Researcher: The binder, a nanobody, covers a helical surface of the small ribosomal subunit protein bS20c, where hydrophobic side chains lie among many lysines and arginines.

The target is MANTKSALKSIKKSTRNYIRNRSNKSAVRTIYKRCVNSIAEYTDDTASKVQHQLNFTYSKLDKAVKQGIYHKNKAARKKAQLARLLKLKLNN

The starting nanobody is QVQLVESGGSLVQPGGSLRLSCAASGRPGFLITRGWFRQAPGKEREFVAAINLLEGTTNYADSAKGRFTLSRDNTKNTVYLQMNSLKPDDTAVYYCAAARRFLDDYPEGNFDYWGQGTQVTVSS

Modelled complex:
């Protein structure tokens, strides 16, 4: 006979992991979006704050790769997008 | 300075199709969100569709879902609005718009740049 208690426990664990991973992915996307918008509003007065936000976002993207939420190529692409946006602002 | 130029507006019969284009020039690399709005005579300008240029995600107004498709050509800094199954109610001046920000909603005040508009008329 199938072990109903063990099967239920496994389903519960899988559901909990799925919800946690989706929440973590959403949080990383929110941090990325905040960084994009911080760069869009860049001024000389906010330069230090924007650099701090960029560093924080790079760290979170790296953590997302370690956690298996992002593939390394996705994180690298998002870092490159942020760097390009900042470069455009600084050269403007 | 960013400039947006629409094209492709025309007179079409009900049930017909039309493709609008919006080309961006003048340092369009700042643009994060591109969208389309429309304004029928005597009405407020209303949202039609938007695309996020960093993630490629699209969002459509209910009136456009299933009939309109937004796409892009990054090498030409151009977005397209493919409009199928056109109805007389789709008659309007269509404006493209762009924002420097990653947007969560699309009131017209969230957009930084606007095109001149292109007329779409759906009538027999």
């Amino acid at each position: 006979m199938a072990n109903t208690k063990s099967a239920l426990k496994s389903i519960k664990k899988s559901t909990r992991n799925y919800i946690r991973n989706r929440s973590n992915k959403s949080a990383v996307r929110t941090i990325y979006k905040r960084c994009v918008n911080s760069i869009a509003e860049y001024t000389d007065d906010t330069a230090s704050k924007v650099q701090h936000q960029l560093n924080f976002t790079y760290s979170k993207l790296d953590k997302a790769v370690k956690q298996g939420i992002y593939h390394k190529n996705k994180a690298a692409r998002k870092k490159a997008q942020l760097a390009r946006l900042l470069k455009l602002k600084l050269n403007n | 300075q960013v400039q947006l130029v629409e094209s492709g507006g025309s007179l079409v019969q009900p049930g017909g199709s039309l493709r609008l284009s919006c080309a961006a020039s003048g340092r369009p690399g700042f643009l994060i969100t591109r969208g389309w709005f429309r304004q029928a005579p005597g009405k407020e300008r209303e949202f039609v569709a938007a695309i996020n240029l960093l993630e490629g995600t699209t969002n459509y107004a209910d009136s456009a879902k299933g009939r309109f498709t937004l796409s892009r050509d990054n090498t030409k800094n151009t977005v397209y609005l493919q409009m199928n199954s056109l109805k007389p109610d789709d008659t309007a001046v269509y404006y493209c718009a762009a924002a420097r920000r990653f947007l969560d909603d699309y009131p017209e005040g969230n957009f930084d740049y606007w095109g001149q508009g292109t007329q779409v008329t759906v009538s027999s």

Numbering is sequential along each chain, without an antibody scheme. How do the two meet?

Modeller: Every structure and outcome here is computed rather than measured. The binder's CDR1 lies near the target's C-terminal end, CDR2 near Y32 and Q81, and CDR3 along K33 to E41. Each design is compared with the template, the best so far.

Researcher: What does F30→G + L54→I do, in CDR1 and CDR2?

Modeller: Predicted affinity is far lower, and no reliable pose emerges. In the template, F30 rests on the target's L88, K89 and N92. L54 packs against Y32, V36 and Q81, with a backbone hydrogen bond to Q81. Glycine removes a ring and isoleucine shifts a branch, but their effects can't be separated here.

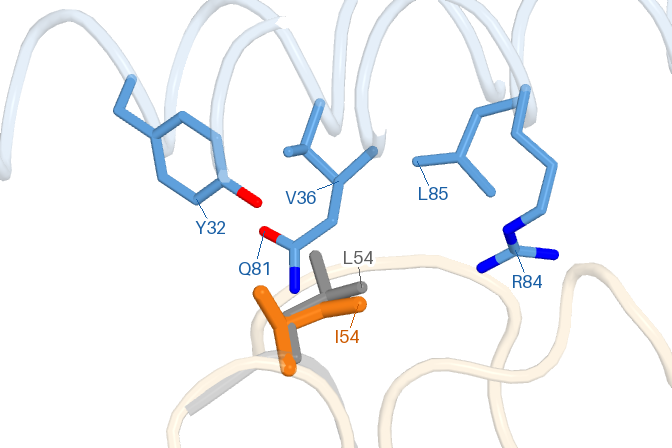
L54→I laid onto the template's pose near Y32, V36 and Q81, with the old side chain gray, the new one orange and target residues blue. In every panel, a dashed line is a polar contact in that particular model; a bond that most other predictions lack is treated as absent in the text.

Researcher: And R100→T in CDR3?

Modeller: That is predicted to be beneficial, and it becomes the template. Arginine puts a positive charge close to the target's K89, whereas threonine only grazes A40. The gain probably comes from relieving repulsion.

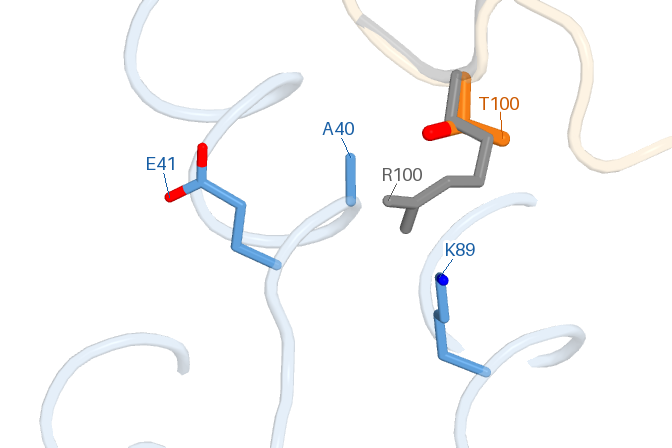
R100→T with the target's A40, E41 and K89.

Researcher: What about F102→S, in the same loop?

Modeller: The calculation strongly disfavors it. F102 lies against the target's R29, Y32 and K33, and its backbone hydrogen-bonds to N37. Serine yields no dependable pose, presumably because it is too small and polar to cover that patch.

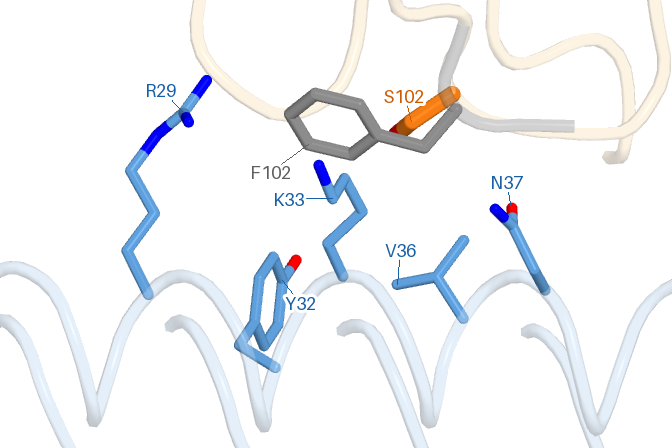
F102→S laid onto the template's pose, with the target's R29, Y32, K33, V36 and N37.

Researcher: How does its neighbour fare with R101→Y?

Modeller: It is inferior by the score. Arginine packs on the target's N37, while tyrosine also reaches A40 and E41 and hydrogen-bonds to E41. The added contacts don't explain the drop, though a positive charge may suit the acidic E41 better.

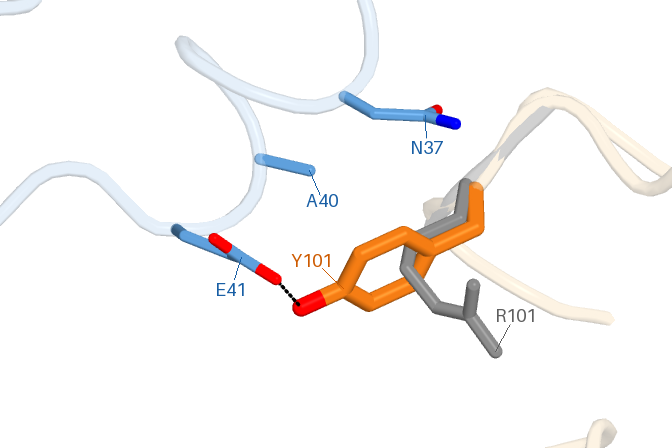
R101→Y with the target's N37, A40 and E41.

Researcher: What happens with E55→L in CDR2?

Modeller: It is predicted to be severely deleterious. Glutamate forms salt bridges with the target's R29 and K78. Leucine has no charge to offer them, which likely explains why the complex has no convincing arrangement.

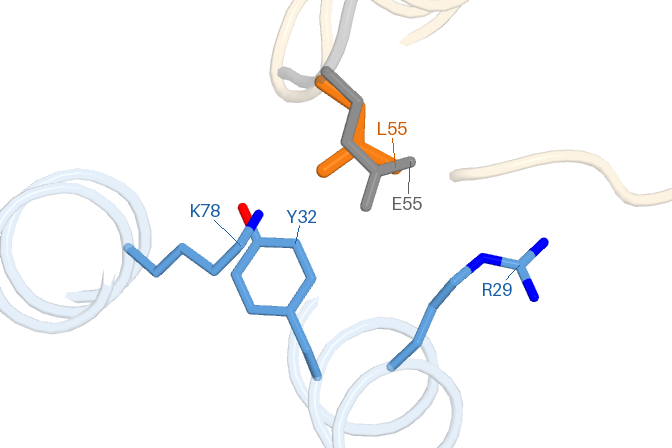
E55→L with the target's R29, Y32 and K78.

Researcher: And L54→R?

Modeller: Predicted affinity is much lower, with no trustworthy pose. A long, charged side chain seems a poor replacement for leucine against the target's Y32 and V36, especially with basic residues nearby.

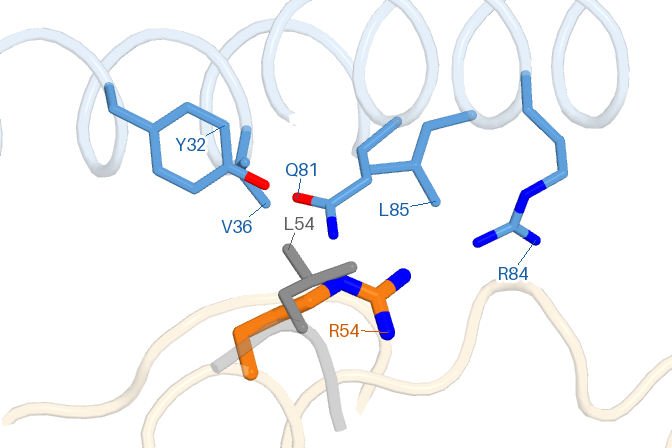
L54→R with the target's Y32, V36, Q81, R84 and L85.

Researcher: What does L54→M give?

Modeller: This design is disfavored by the calculation. Methionine retains the packing on the target's Y32 and Q81 and the backbone hydrogen bond, but trades V36 for L85. The binder's E55 also gains packing on R29. Hydrophobicity alone seems insufficient, and leucine's shape may fit the site better.

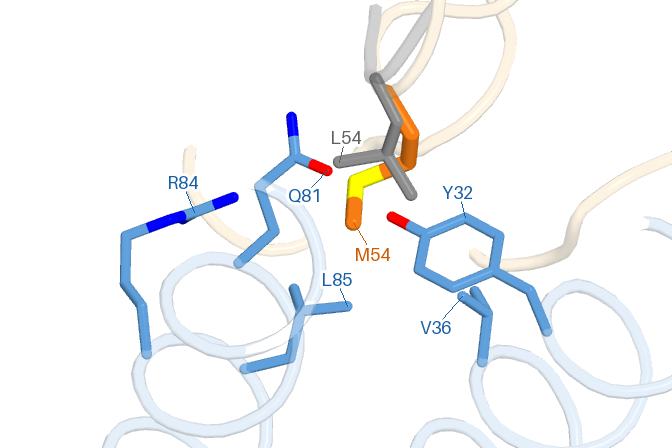
L54→M with the target's Y32, V36, Q81, R84 and L85.

Researcher: How about I32→F + F102→Q, in CDR1 and CDR3?

Modeller: The pair is far inferior by the score, and its placement is uncertain. The binder's I32 normally sits against the target's V36 and L85, where a ring could be too bulky. Glutamine puts a polar amide where F102 covers Y32 and K33. Either or both could be responsible.

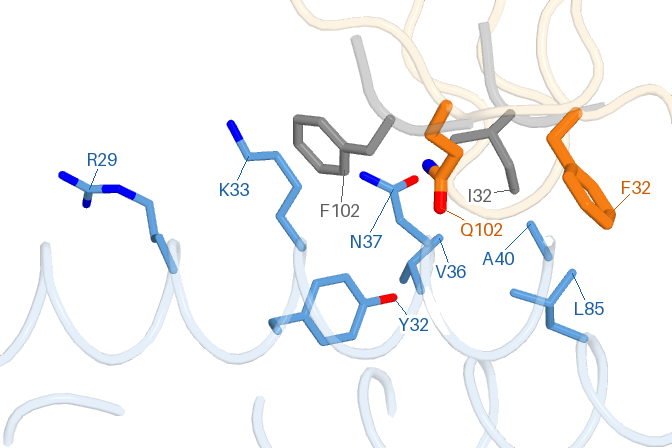
F102→Q and I32→F with target residues including Y32, K33, V36 and L85.

Researcher: And R27→K + T100→V, in those same loops?

Modeller: Together they are predicted to be neutral, so the template stays. Lysine brushes the target's N92 as arginine does, and valine brushes A40 as threonine does, while the binder's F30 loses its packing on N92. Both substitutions preserve charge at the fringe of the interface, which may be why little changes.

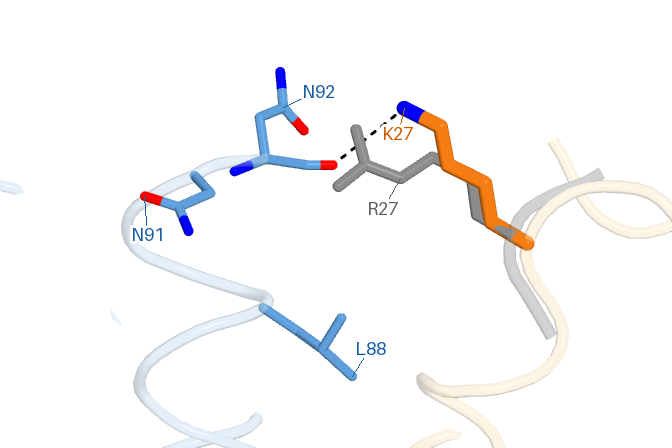
R27→K with the target's L88, N91 and N92.

Researcher: What of F30→I + L54→I?

Modeller: Predicted affinity is lower. Residue 30 keeps the target's L88 but loses N92, and residue 54 keeps only its packing on Q81. The binder's E55 loses its salt bridge to K78, and F102 shifts from R29 to V36. A new hydrogen bond from the binder's R27 to the L88 backbone apparently doesn't compensate. Neither substitution can be singled out.

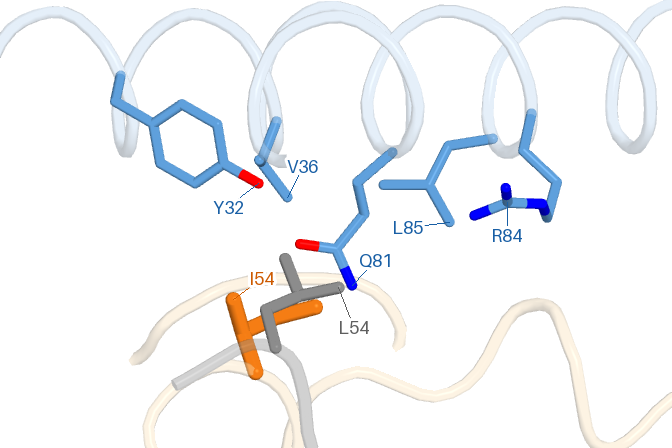
L54→I with the target's Y32, V36, Q81, R84 and L85.

Researcher: What does G29→D do in CDR1?

Modeller: It is about level with the template by the score and isn't kept. Glycine's backbone hydrogen bond to the target's R84 gives way to aspartate packing on L88, perhaps an even trade. No salt bridge appears, despite the nearby arginine.

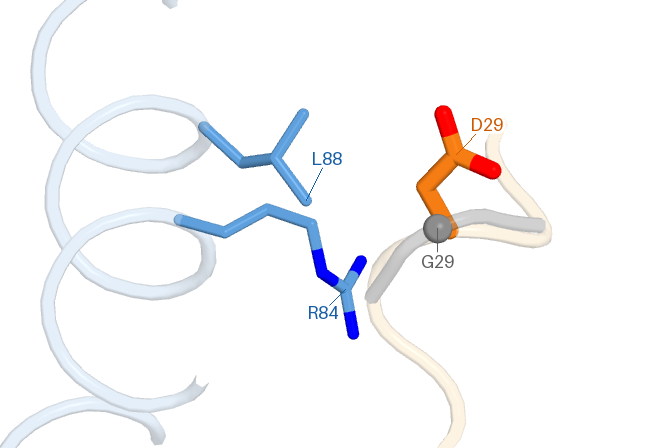
G29→D with the target's R84 and L88.

Researcher: And L54→S?

Modeller: The calculation disfavors it heavily and finds no credible pose. Serine probably leaves unfilled the space that leucine occupies among the target's Y32, V36 and Q81.

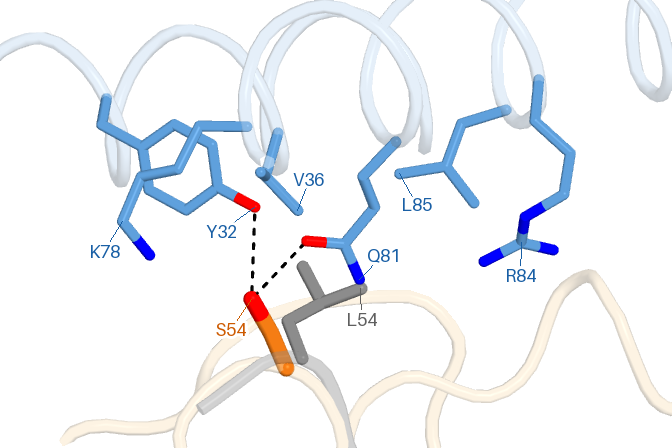
L54→S with target residues including Y32, V36, K78 and Q81.

Researcher: How does I32→V + F111→Y, in CDR1 and CDR3, compare?

Modeller: It is superior by the score, and both substitutions enter the template. Valine preserves isoleucine's packing on the target's V36 and L85, while neither residue at 111 makes lasting contact. The binder's F102 moves from R29 to V36. A smaller residue 32 may make room for it, but the credit can't be assigned to either substitution.

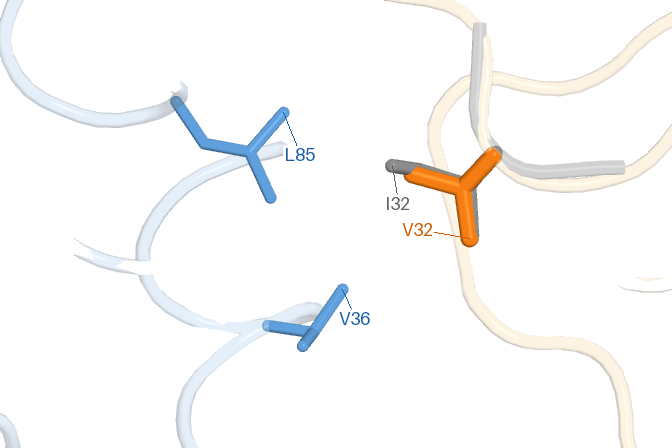
I32→V with the target's V36 and L85.

Researcher: What about F102→M?

Modeller: Predicted affinity is higher, making this the new template. Like phenylalanine, methionine packs on the target's Y32, K33 and V36 and makes the backbone hydrogen bond to N37. In CDR2, L54 gains a backbone hydrogen bond to R77, and E55 gains packing on R29. A flexible hydrophobic chain may cover the patch while letting the adjacent loop settle.

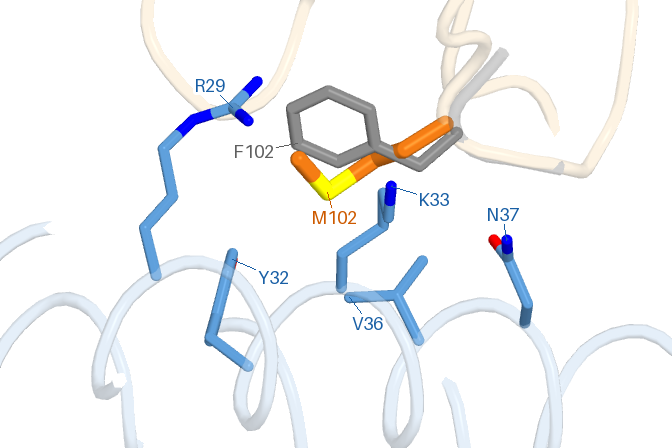
F102→M with the target's R29, Y32, K33, V36 and N37.

Researcher: And L54→I by itself?

Modeller: It is predicted to be strongly deleterious. Isoleucine still touches the target's Y32, V36 and Q81, but the backbone hydrogen bonds to R77 and Q81 vanish, as does the binder's E55 salt bridge to K78. Branching closer to the backbone probably displaces the loop, even at equal size.

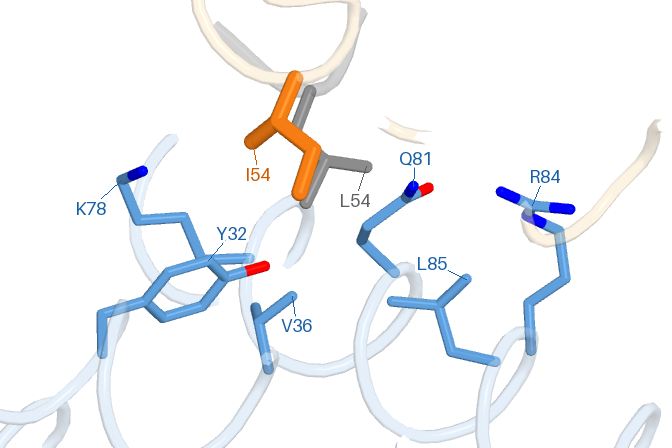
L54→I with target residues including Y32, V36, K78 and Q81.

Researcher: What does E55→L do on this template?

Modeller: Predicted affinity is far lower. The salt bridges to the target's R29 and K78 give way to glancing contact with Y32 and K78, and the binder's L54 loses its backbone hydrogen bonds. This suggests that glutamate also helps hold its neighbour in place.

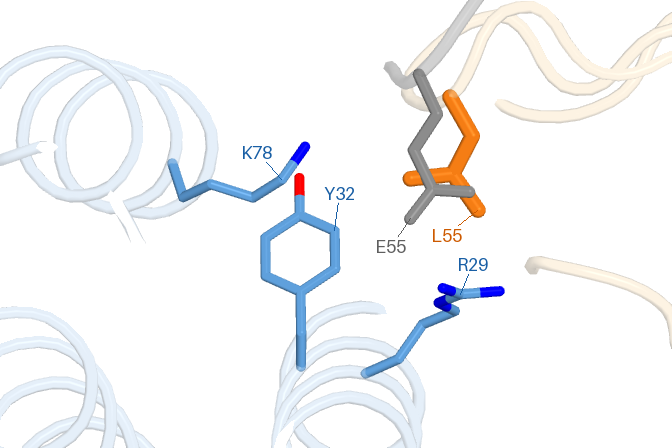
E55→L with the target's R29, Y32 and K78.

Researcher: And F30→K + N52→Y, in CDR1 and CDR2?

Modeller: The pair is strongly disfavored by the calculation. Lysine only skims the target's L85 and L88, where phenylalanine packs on L88, K89 and N92. Tyrosine loses asparagine's faint contact with R29, and the binder's L54 loses its hydrogen bond to R77. Replacing a ring with a positive charge on this basic surface is a plausible cause, but N52→Y may contribute.

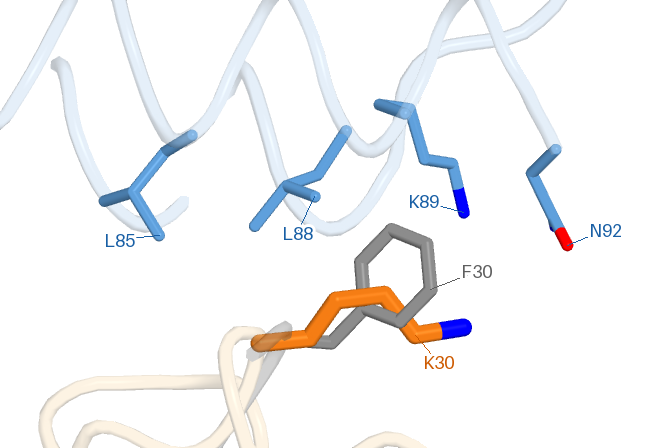
F30→K with the target's L85, L88, K89 and N92.

Researcher: Which design comes out best overall?

Modeller: The one carrying I32→V + R100→T + F102→M + F111→Y. Its predicted affinity is far higher than the starting nanobody's, and its interface is modelled with confidence.

Its sequence is QVQLVESGGSLVQPGGSLRLSCAASGRPGFLVTRGWFRQAPGKEREFVAAINLLEGTTNYADSAKGRFTLSRDNTKNTVYLQMNSLKPDDTAVYYCAAATRMLDDYPEGNYDYWGQGTQVTVSS

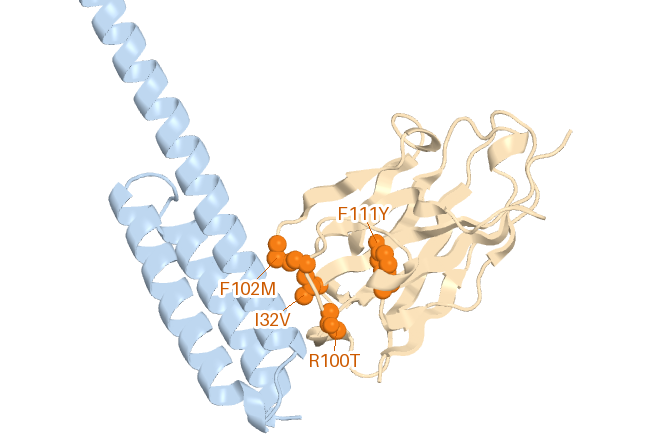
The final complex, with the target pale blue, the binder pale orange and side chains that differ from the start as orange spheres.

Researcher: So what does this target want from a binder?

Modeller: The predictions favor well-fitted hydrophobic side chains flanked by complementary charges. The binder's 54 is best as leucine, against the target's Y32, V36 and Q81, with its backbone bonded to R77 and Q81. Position 102 favors methionine over phenylalanine on Y32, K33 and V36. Valine at 32 and phenylalanine at 30 cover V36, L85 and L88, though the evidence for those comes from paired substitutions.

Around that core, the predictions favor glutamate at 55 for the target's R29 and K78, arginine at 101 near E41, and a small uncharged residue at 100. The binder's D104 pairs with K33 but is never varied, while 27 and 29 appear tolerant of the substitutions tried.

They argue against a positive charge at 100 near the target's K89, leucine in place of the acid at 55, and serine at 102. At 54, they disfavor every replacement tried, even one as similar as isoleucine.